The target is a DUF6922 domain-containing protein from the Microgenomates group, possibly just one domain of it. The site in question is mostly helical, and the binder is a 123-residue nanobody (VHH).

Target sequence: MGMVPKRLQAVLWSVGTDKLDLQRDKDYIIHQILAYGRWEDIKWLFSTYGMSQVKDVFVKHPAKDYYPAGFKFVSKILLRVGDALDFQKYDRFAPRVIG

Starting nanobody: QVQLQESGGGLVQPGGSLRLSCAASGDTSNLFLSGWYRQAPGHQRELVAVKYFDGETDYTESVKGRFTISRDNARKMVYLQMNSLKPEDTAVYYCNALTFRGRGRGNDGDKYWGQGTQVTVSS

The two are predicted to dock like this:
């Protein structure tokens, strides 16, 4: 069991870090840090969830948080899971699907 | 605010070896030294070797078995050991770093390149 460090508040701007839960808010925390985190935040992310869980969330639970270059970096370089992924599901500027 | 300095290039005979070094200086707190690229005259810059965050490596096919990338995160150094050099390895070699600035900008990484170091493999 761990808590979300206060230093991540600048990256996790939607909810106070004292109100975040590592398991309940996992998808939000992972995507926010992958999309906007500093290198130290990304290292914390990997040490907290493990590479396997981070990859799983990124692939199976996409979020529209990414600029095109950021998606390419995260998918191809950082996580190396980019084959067959549809960028439209991650594109910050793509129309959202209601429902 | 970041400077990358490659060193270790030079003129070498076919079959010879060189070890390239790249040092990062300046505001390095959010840098990740990712690997090595090269550019021959009239060609686009191409990937040579990368060492990923999880420690795995990838090499362009023409250098596999001959080149070895390594990284010293504490000293902010990345190295390329080049063995069994061939004339087709002649190029300017560049190290590459990525920045993780975060917030507002997104994690596309500003790419940083050094001035390059010339490697020439010739009789």

On the target, the site takes in helical residues L34 to Y36, W39, I42, K43, F46, M51, A69, G70, F73, V74, I77 and L78, plus loop residues G37, R38, Y67 and R80. Numbering is sequential along each chain, with no antibody scheme applied. All structures and binding effects here are computed predictions, not measurements.

Mutations are always in the nanobody, and each mutant is compared with the parent sequence, meaning the best design so far. The starting nanobody cannot be placed reliably on the target, so its residues have no assignable contacts.

The first mutant is R105→G, which removes a long, positive side chain from CDR3. The modelled interaction gets weaker. Placement remains uncertain, so contacts can't explain why.

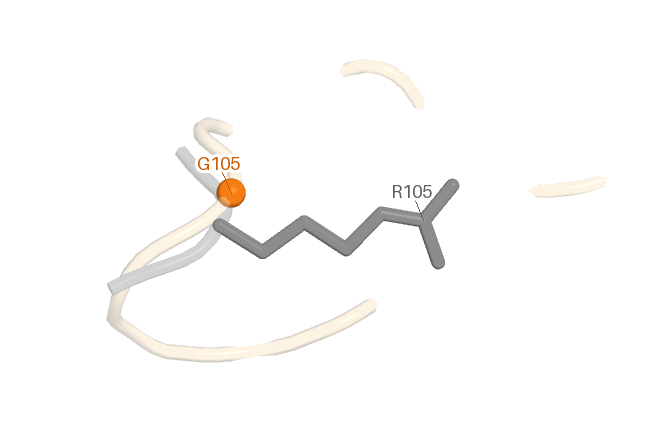
R105→G, with no target residue near enough to draw; close-ups show old side chains in gray, new ones in orange and target residues in blue. Dashes in these pictures mark polar contacts in a single prediction; some don't hold up in repeat predictions, and the text doesn't count them.

N107→P replaces a polar CDR3 residue, also without a known partner. This mutant is inferior by the score. Proline restricts the backbone, but here no defined binding mode emerges.

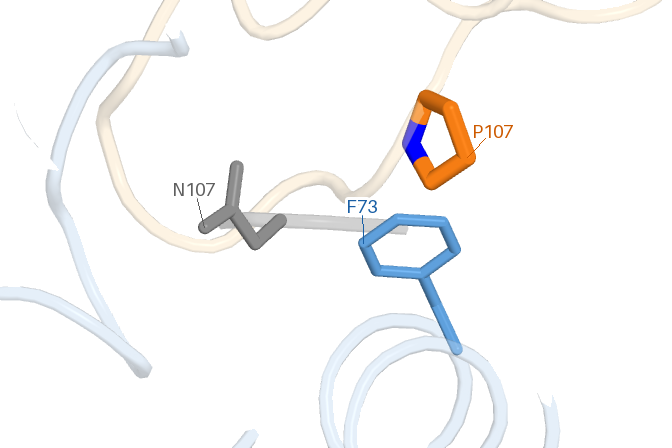
N107→P with the target's F73.

In CDR1, L31→F trades an unplaced aliphatic side chain for an aromatic one. It is predicted to be tolerated, with essentially no change, and the parent sequence stays. F31 only grazes the target's W39, probably too lightly to matter.

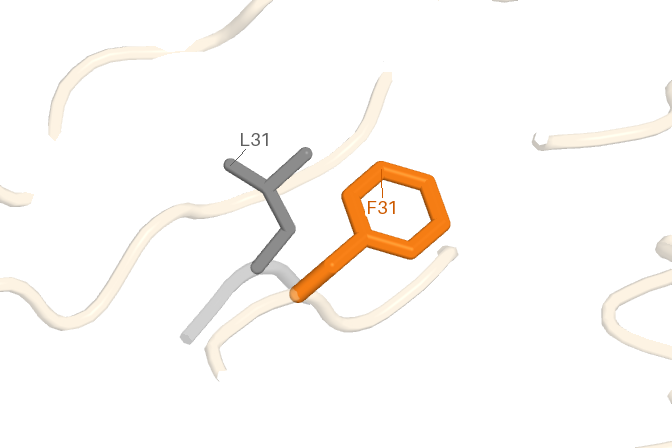
L31→F, with no target residue close enough to show.

F100→P takes an aromatic ring out of CDR3, where contacts are still undefined. The prediction is that it destabilizes the complex. Lost hydrophobic surface or a constrained backbone could be responsible, but the model is too uncertain to say.

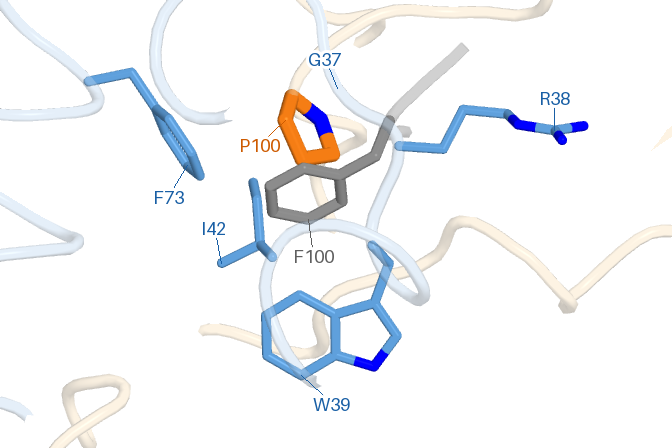
F100→P with the target's G37, R38, W39, I42 and F73.

Combining R105→G with N107→P changes two CDR3 positions that lack established partners. The modelled interaction weakens, as it does with each alone, and the nanobody still has no settled position.

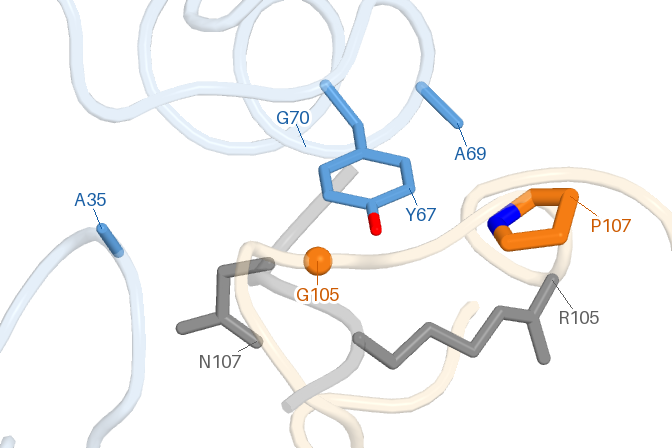
N107→P and R105→G with the target's A35, Y67, A69 and G70.

N107→T keeps that unplaced residue polar but makes it β-branched. This is predicted to be damaging, with no trustworthy contacts to suggest a cause.

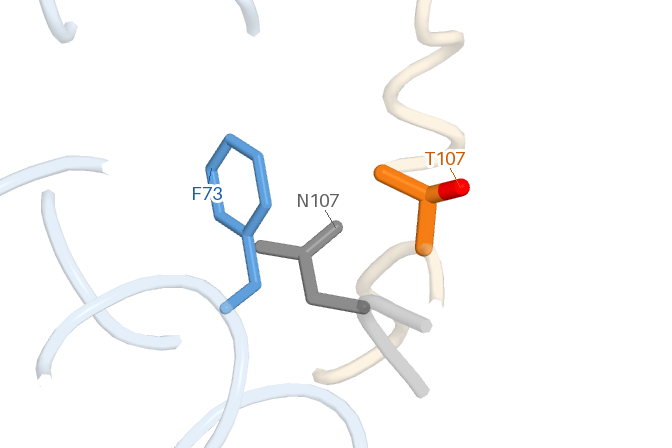
N107→T with the target's F73.

G104→M adds a hydrophobic side chain to CDR3 at a glycine with no assigned contact. By the score it is inferior. Methionine finds no dependable partner, and the loop may miss the glycine's flexibility.

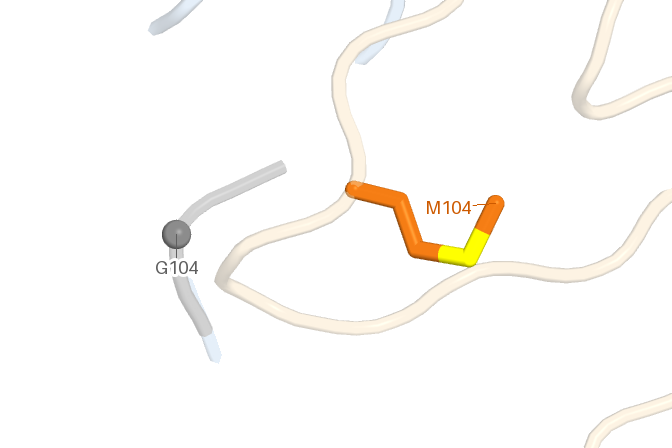
G104→M, with no target residue within drawing range.

Y52→F removes a hydroxyl in CDR2, while R103→I removes a charge in CDR3; neither old residue has a known contact. Together they are predicted to destabilize the complex. The binding mode stays unresolved, and their effects can't be separated.

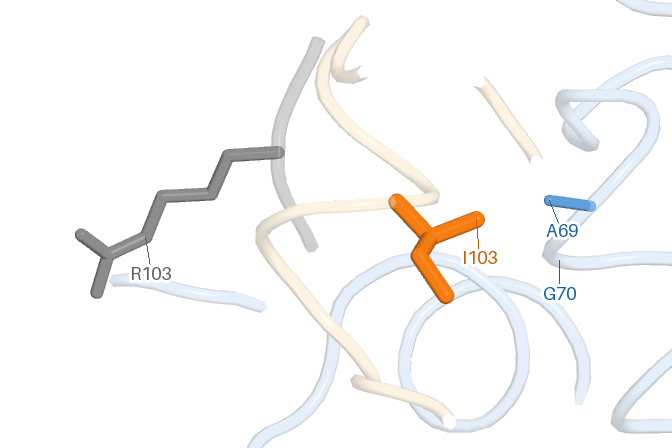
R103→I with the target's A69 and G70.

Another mutant pairs F100→Y with N107→P, both at CDR3 positions without defined contacts. The modelled interaction is weaker and the placement still doubtful. Since the proline also fares poorly alone, this says little about the tyrosine.

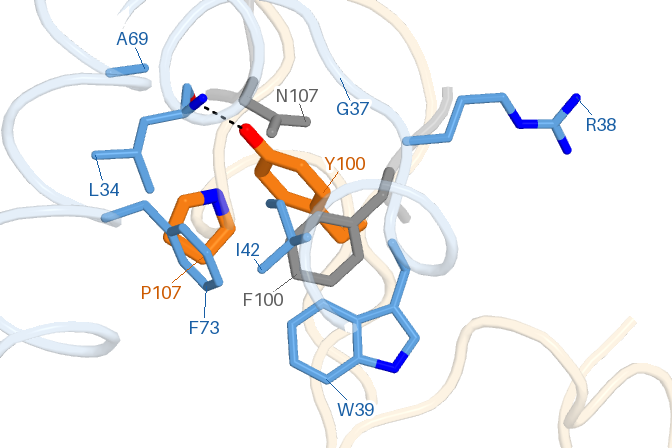
F100→Y and N107→P with target residues including R38, W39, I42 and F73.

Next come E56→D in CDR2 and G102→L and N107→P in CDR3, again replacing residues with no assignable partners. The modelled interaction gets far stronger, and this mutant becomes the parent sequence. The nanobody now sits in a well-defined position. D56 forms a salt bridge with the target's R80, L102 lies against target residues Y36, G37 and R38, and P107 rests on the target's A35, G70 and F73.

Plausibly, leucine supplies nonpolar surface that glycine lacks, proline fits a shallow patch lined with small residues, and the shorter acid suits the distance to the arginine. No single mutation can take the credit. N107→P is unfavorable in the starting background, so any benefit from it seems to depend on the accompanying changes.

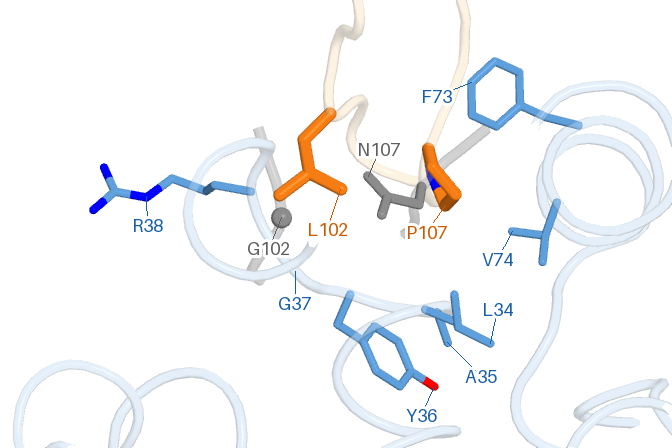
N107→P and G102→L with target residues including A35, Y36, G37, R38 and F73.

D54→F, D56→S and D108→A remove three acids. In CDR2, D54 and D56 both form salt bridges with the target's R80, and D54 also touches its M51; in CDR3, D108 just brushes the target's F73. The mutant is predicted to be severely damaging, and reliable placement is lost. The likeliest reason is that neither phenylalanine nor serine can balance the arginine's charge, although no mutation is tested alone.

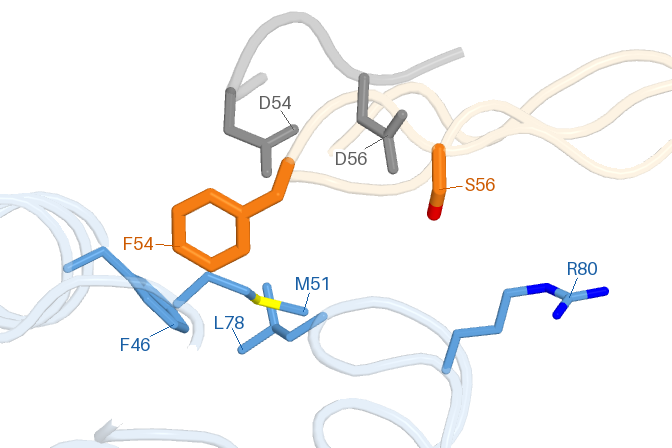
D54→F and D56→S with the target's F46, M51, L78 and R80.

F100→L alters a CDR3 residue that sits among the target's R38, W39, I42 and F73. It is predicted to destabilize the complex greatly, leaving no well-defined binding mode. Because this is a single mutation, it is good evidence that hydrophobicity alone is not enough here. The larger, flat ring probably fills the space among the target's aromatics in a way leucine can't.

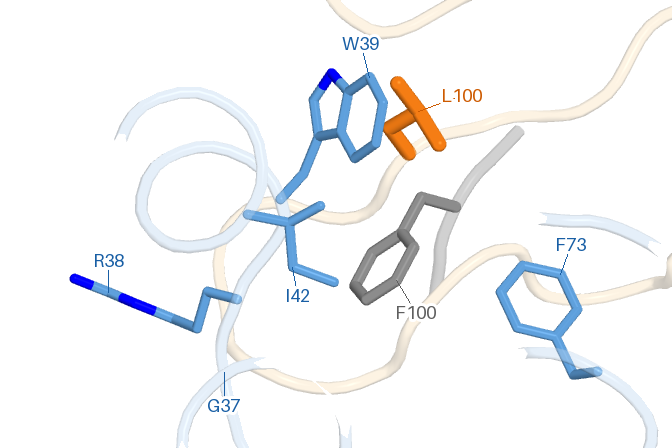
F100→L with the target's G37, R38, W39, I42 and F73.

The next mutant carries F32→Y, Y52→P and L102→F, one in each CDR. On the target, F32 touches W39, F73 and I77, Y52 leans on R80, and L102 covers Y36 to R38. The result is far inferior by the score, and the placement becomes uncertain. A hydroxyl in a greasy patch, a proline distorting CDR2 or a ring crowding the leucine's spot could each contribute.

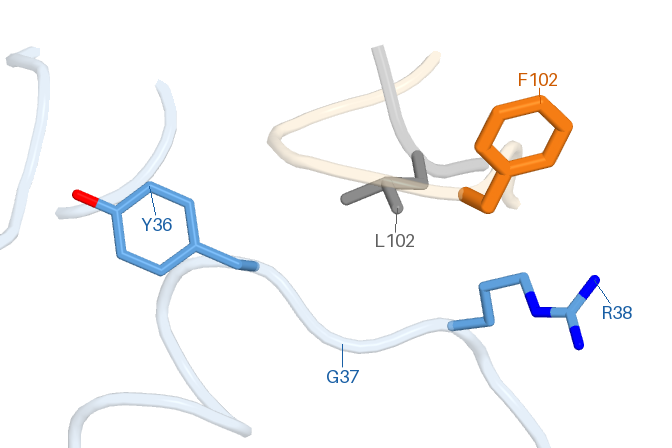
L102→F with the target's Y36, G37 and R38.

Y52→E and F53→I replace neighboring CDR2 aromatics, the first against the target's R80 and the second against its W39, F46 and M51. The modelled interaction becomes much weaker, with no dependable contacts left. Glutamate might seem a natural partner for arginine, but D54 and D56 already serve that role. Crowded negative charge, the loss of both rings, or some mix may explain the drop.

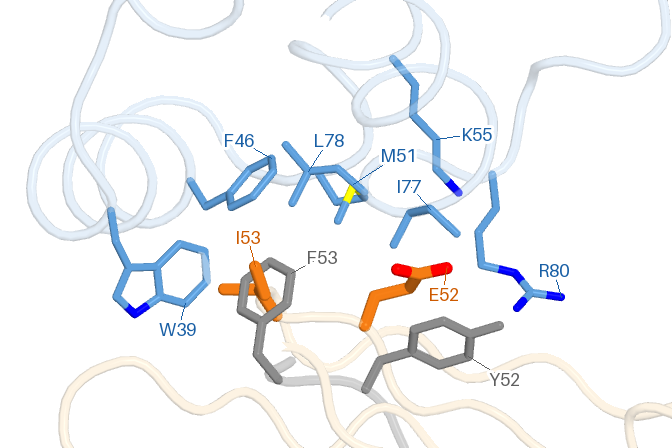
F53→I and Y52→E with target residues including W39, F46, M51 and R80.

G109→Y puts a ring on a CDR3 glycine that only skims the target's F73. This is predicted to be advantageous, and it is carried into the parent sequence. Y109 lies against both F73 and I77 of the target, probably covering hydrophobic surface that glycine leaves exposed.

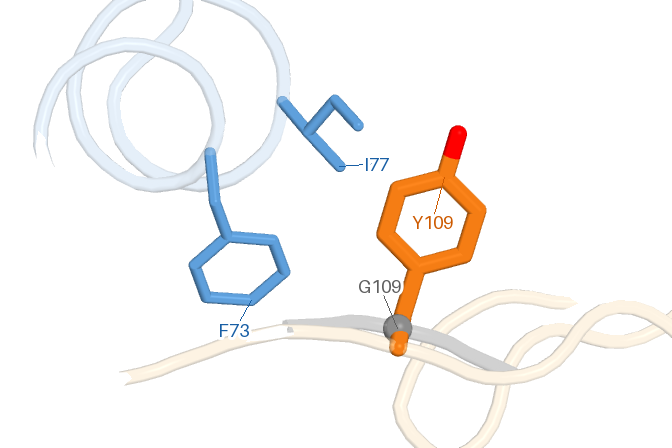
G109→Y with the target's F73 and I77.

S29→P in CDR1, F53→Y in CDR2 and G104→L in CDR3 come together. S29 lightly touches the target's W39, F53 now contacts its W39, F46, M51 and L78, and G104 has no consistent partner. The combination is predicted to destabilize the complex, so the parent sequence is kept. P29 still grazes W39, and L104 only brushes the target's Y67. Y53 keeps W39 and F46 but trades M51 and L78 for the target's K43. That suggests the hydroxyl shifts the ring out of its nonpolar niche, though the other mutations may share the blame.

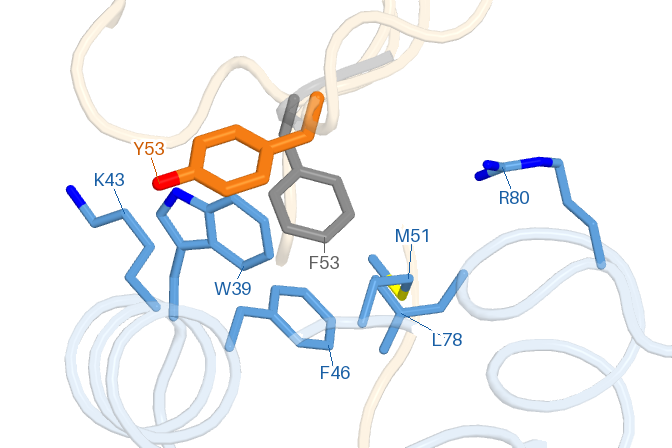
F53→Y with the target's W39, K43, F46, M51, L78 and R80.

D58→K reverses a CDR2 charge that has no steady partner, and D108→G trims a CDR3 residue in marginal contact with the target's F73. This mutant is superior by the score and becomes the parent sequence. K58 makes no lasting contact either, G108 still just skims F73, and L102 loses its contact with the target's G37. The contacts don't explain the gain. Removing an acid beside a hydrophobic patch or freeing the loop might help, but neither mutation is isolated.

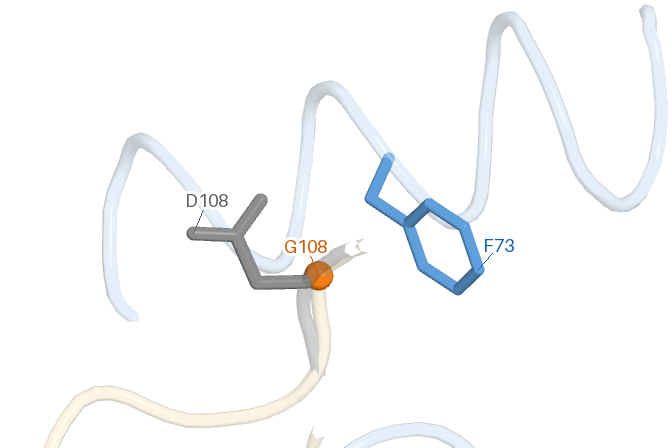
D108→G with the target's F73.

That mutant is the best design overall, carrying E56→D, D58→K, G102→L, N107→P, D108→G and G109→Y. Its predicted binding is far stronger than that of the starting nanobody, and its interface is modelled with confidence.

Final sequence: QVQLQESGGGLVQPGGSLRLSCAASGDTSNLFLSGWYRQAPGHQRELVAVKYFDGDTKYTESVKGRFTISRDNARKMVYLQMNSLKPEDTAVYYCNALTFRLRGRGPGYDKYWGQGTQVTVSS

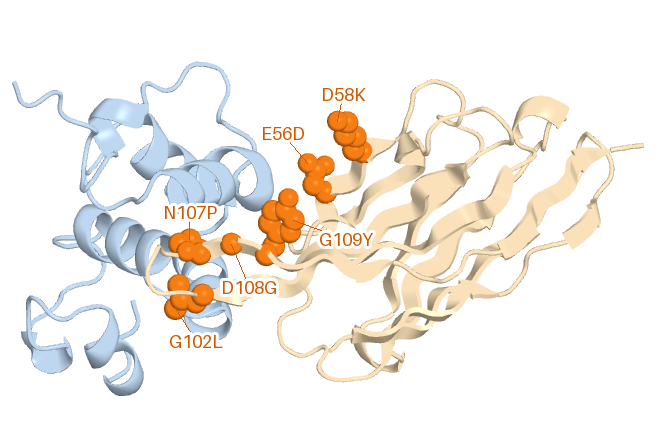
The final complex, with the target in pale blue, the nanobody in pale orange and side chains that differ from the start as orange spheres.

For this target, the predictions favor aromatic side chains over the hydrophobic surface around its W39 and F73. The clearest cases are the nanobody's F100 and Y109, each supported by a single mutation. Its F32 shares that surface, and its F53 reaches from the target's W39 toward F46, M51 and L78. Around this core, the models favor acids at nanobody positions 54 and 56 facing the target's R80, with Y52 alongside. They also favor leucine at 102 against the target's Y36 and R38, and proline at 107 against its A35, G70 and F73, though the evidence for these comes from combined mutations. The nanobody's N30 and R105 add contacts with the target's W39 and Y67, respectively.

The predictions argue against replacing the ring at nanobody position 100 with an aliphatic side chain, and against introducing P107 without its accompanying changes. More tentatively, they discourage removing the acids at 54 and 56, giving up the rings at 52 and 53, adding hydroxyls to F32 or F53, enlarging L102, or putting bulk at 104.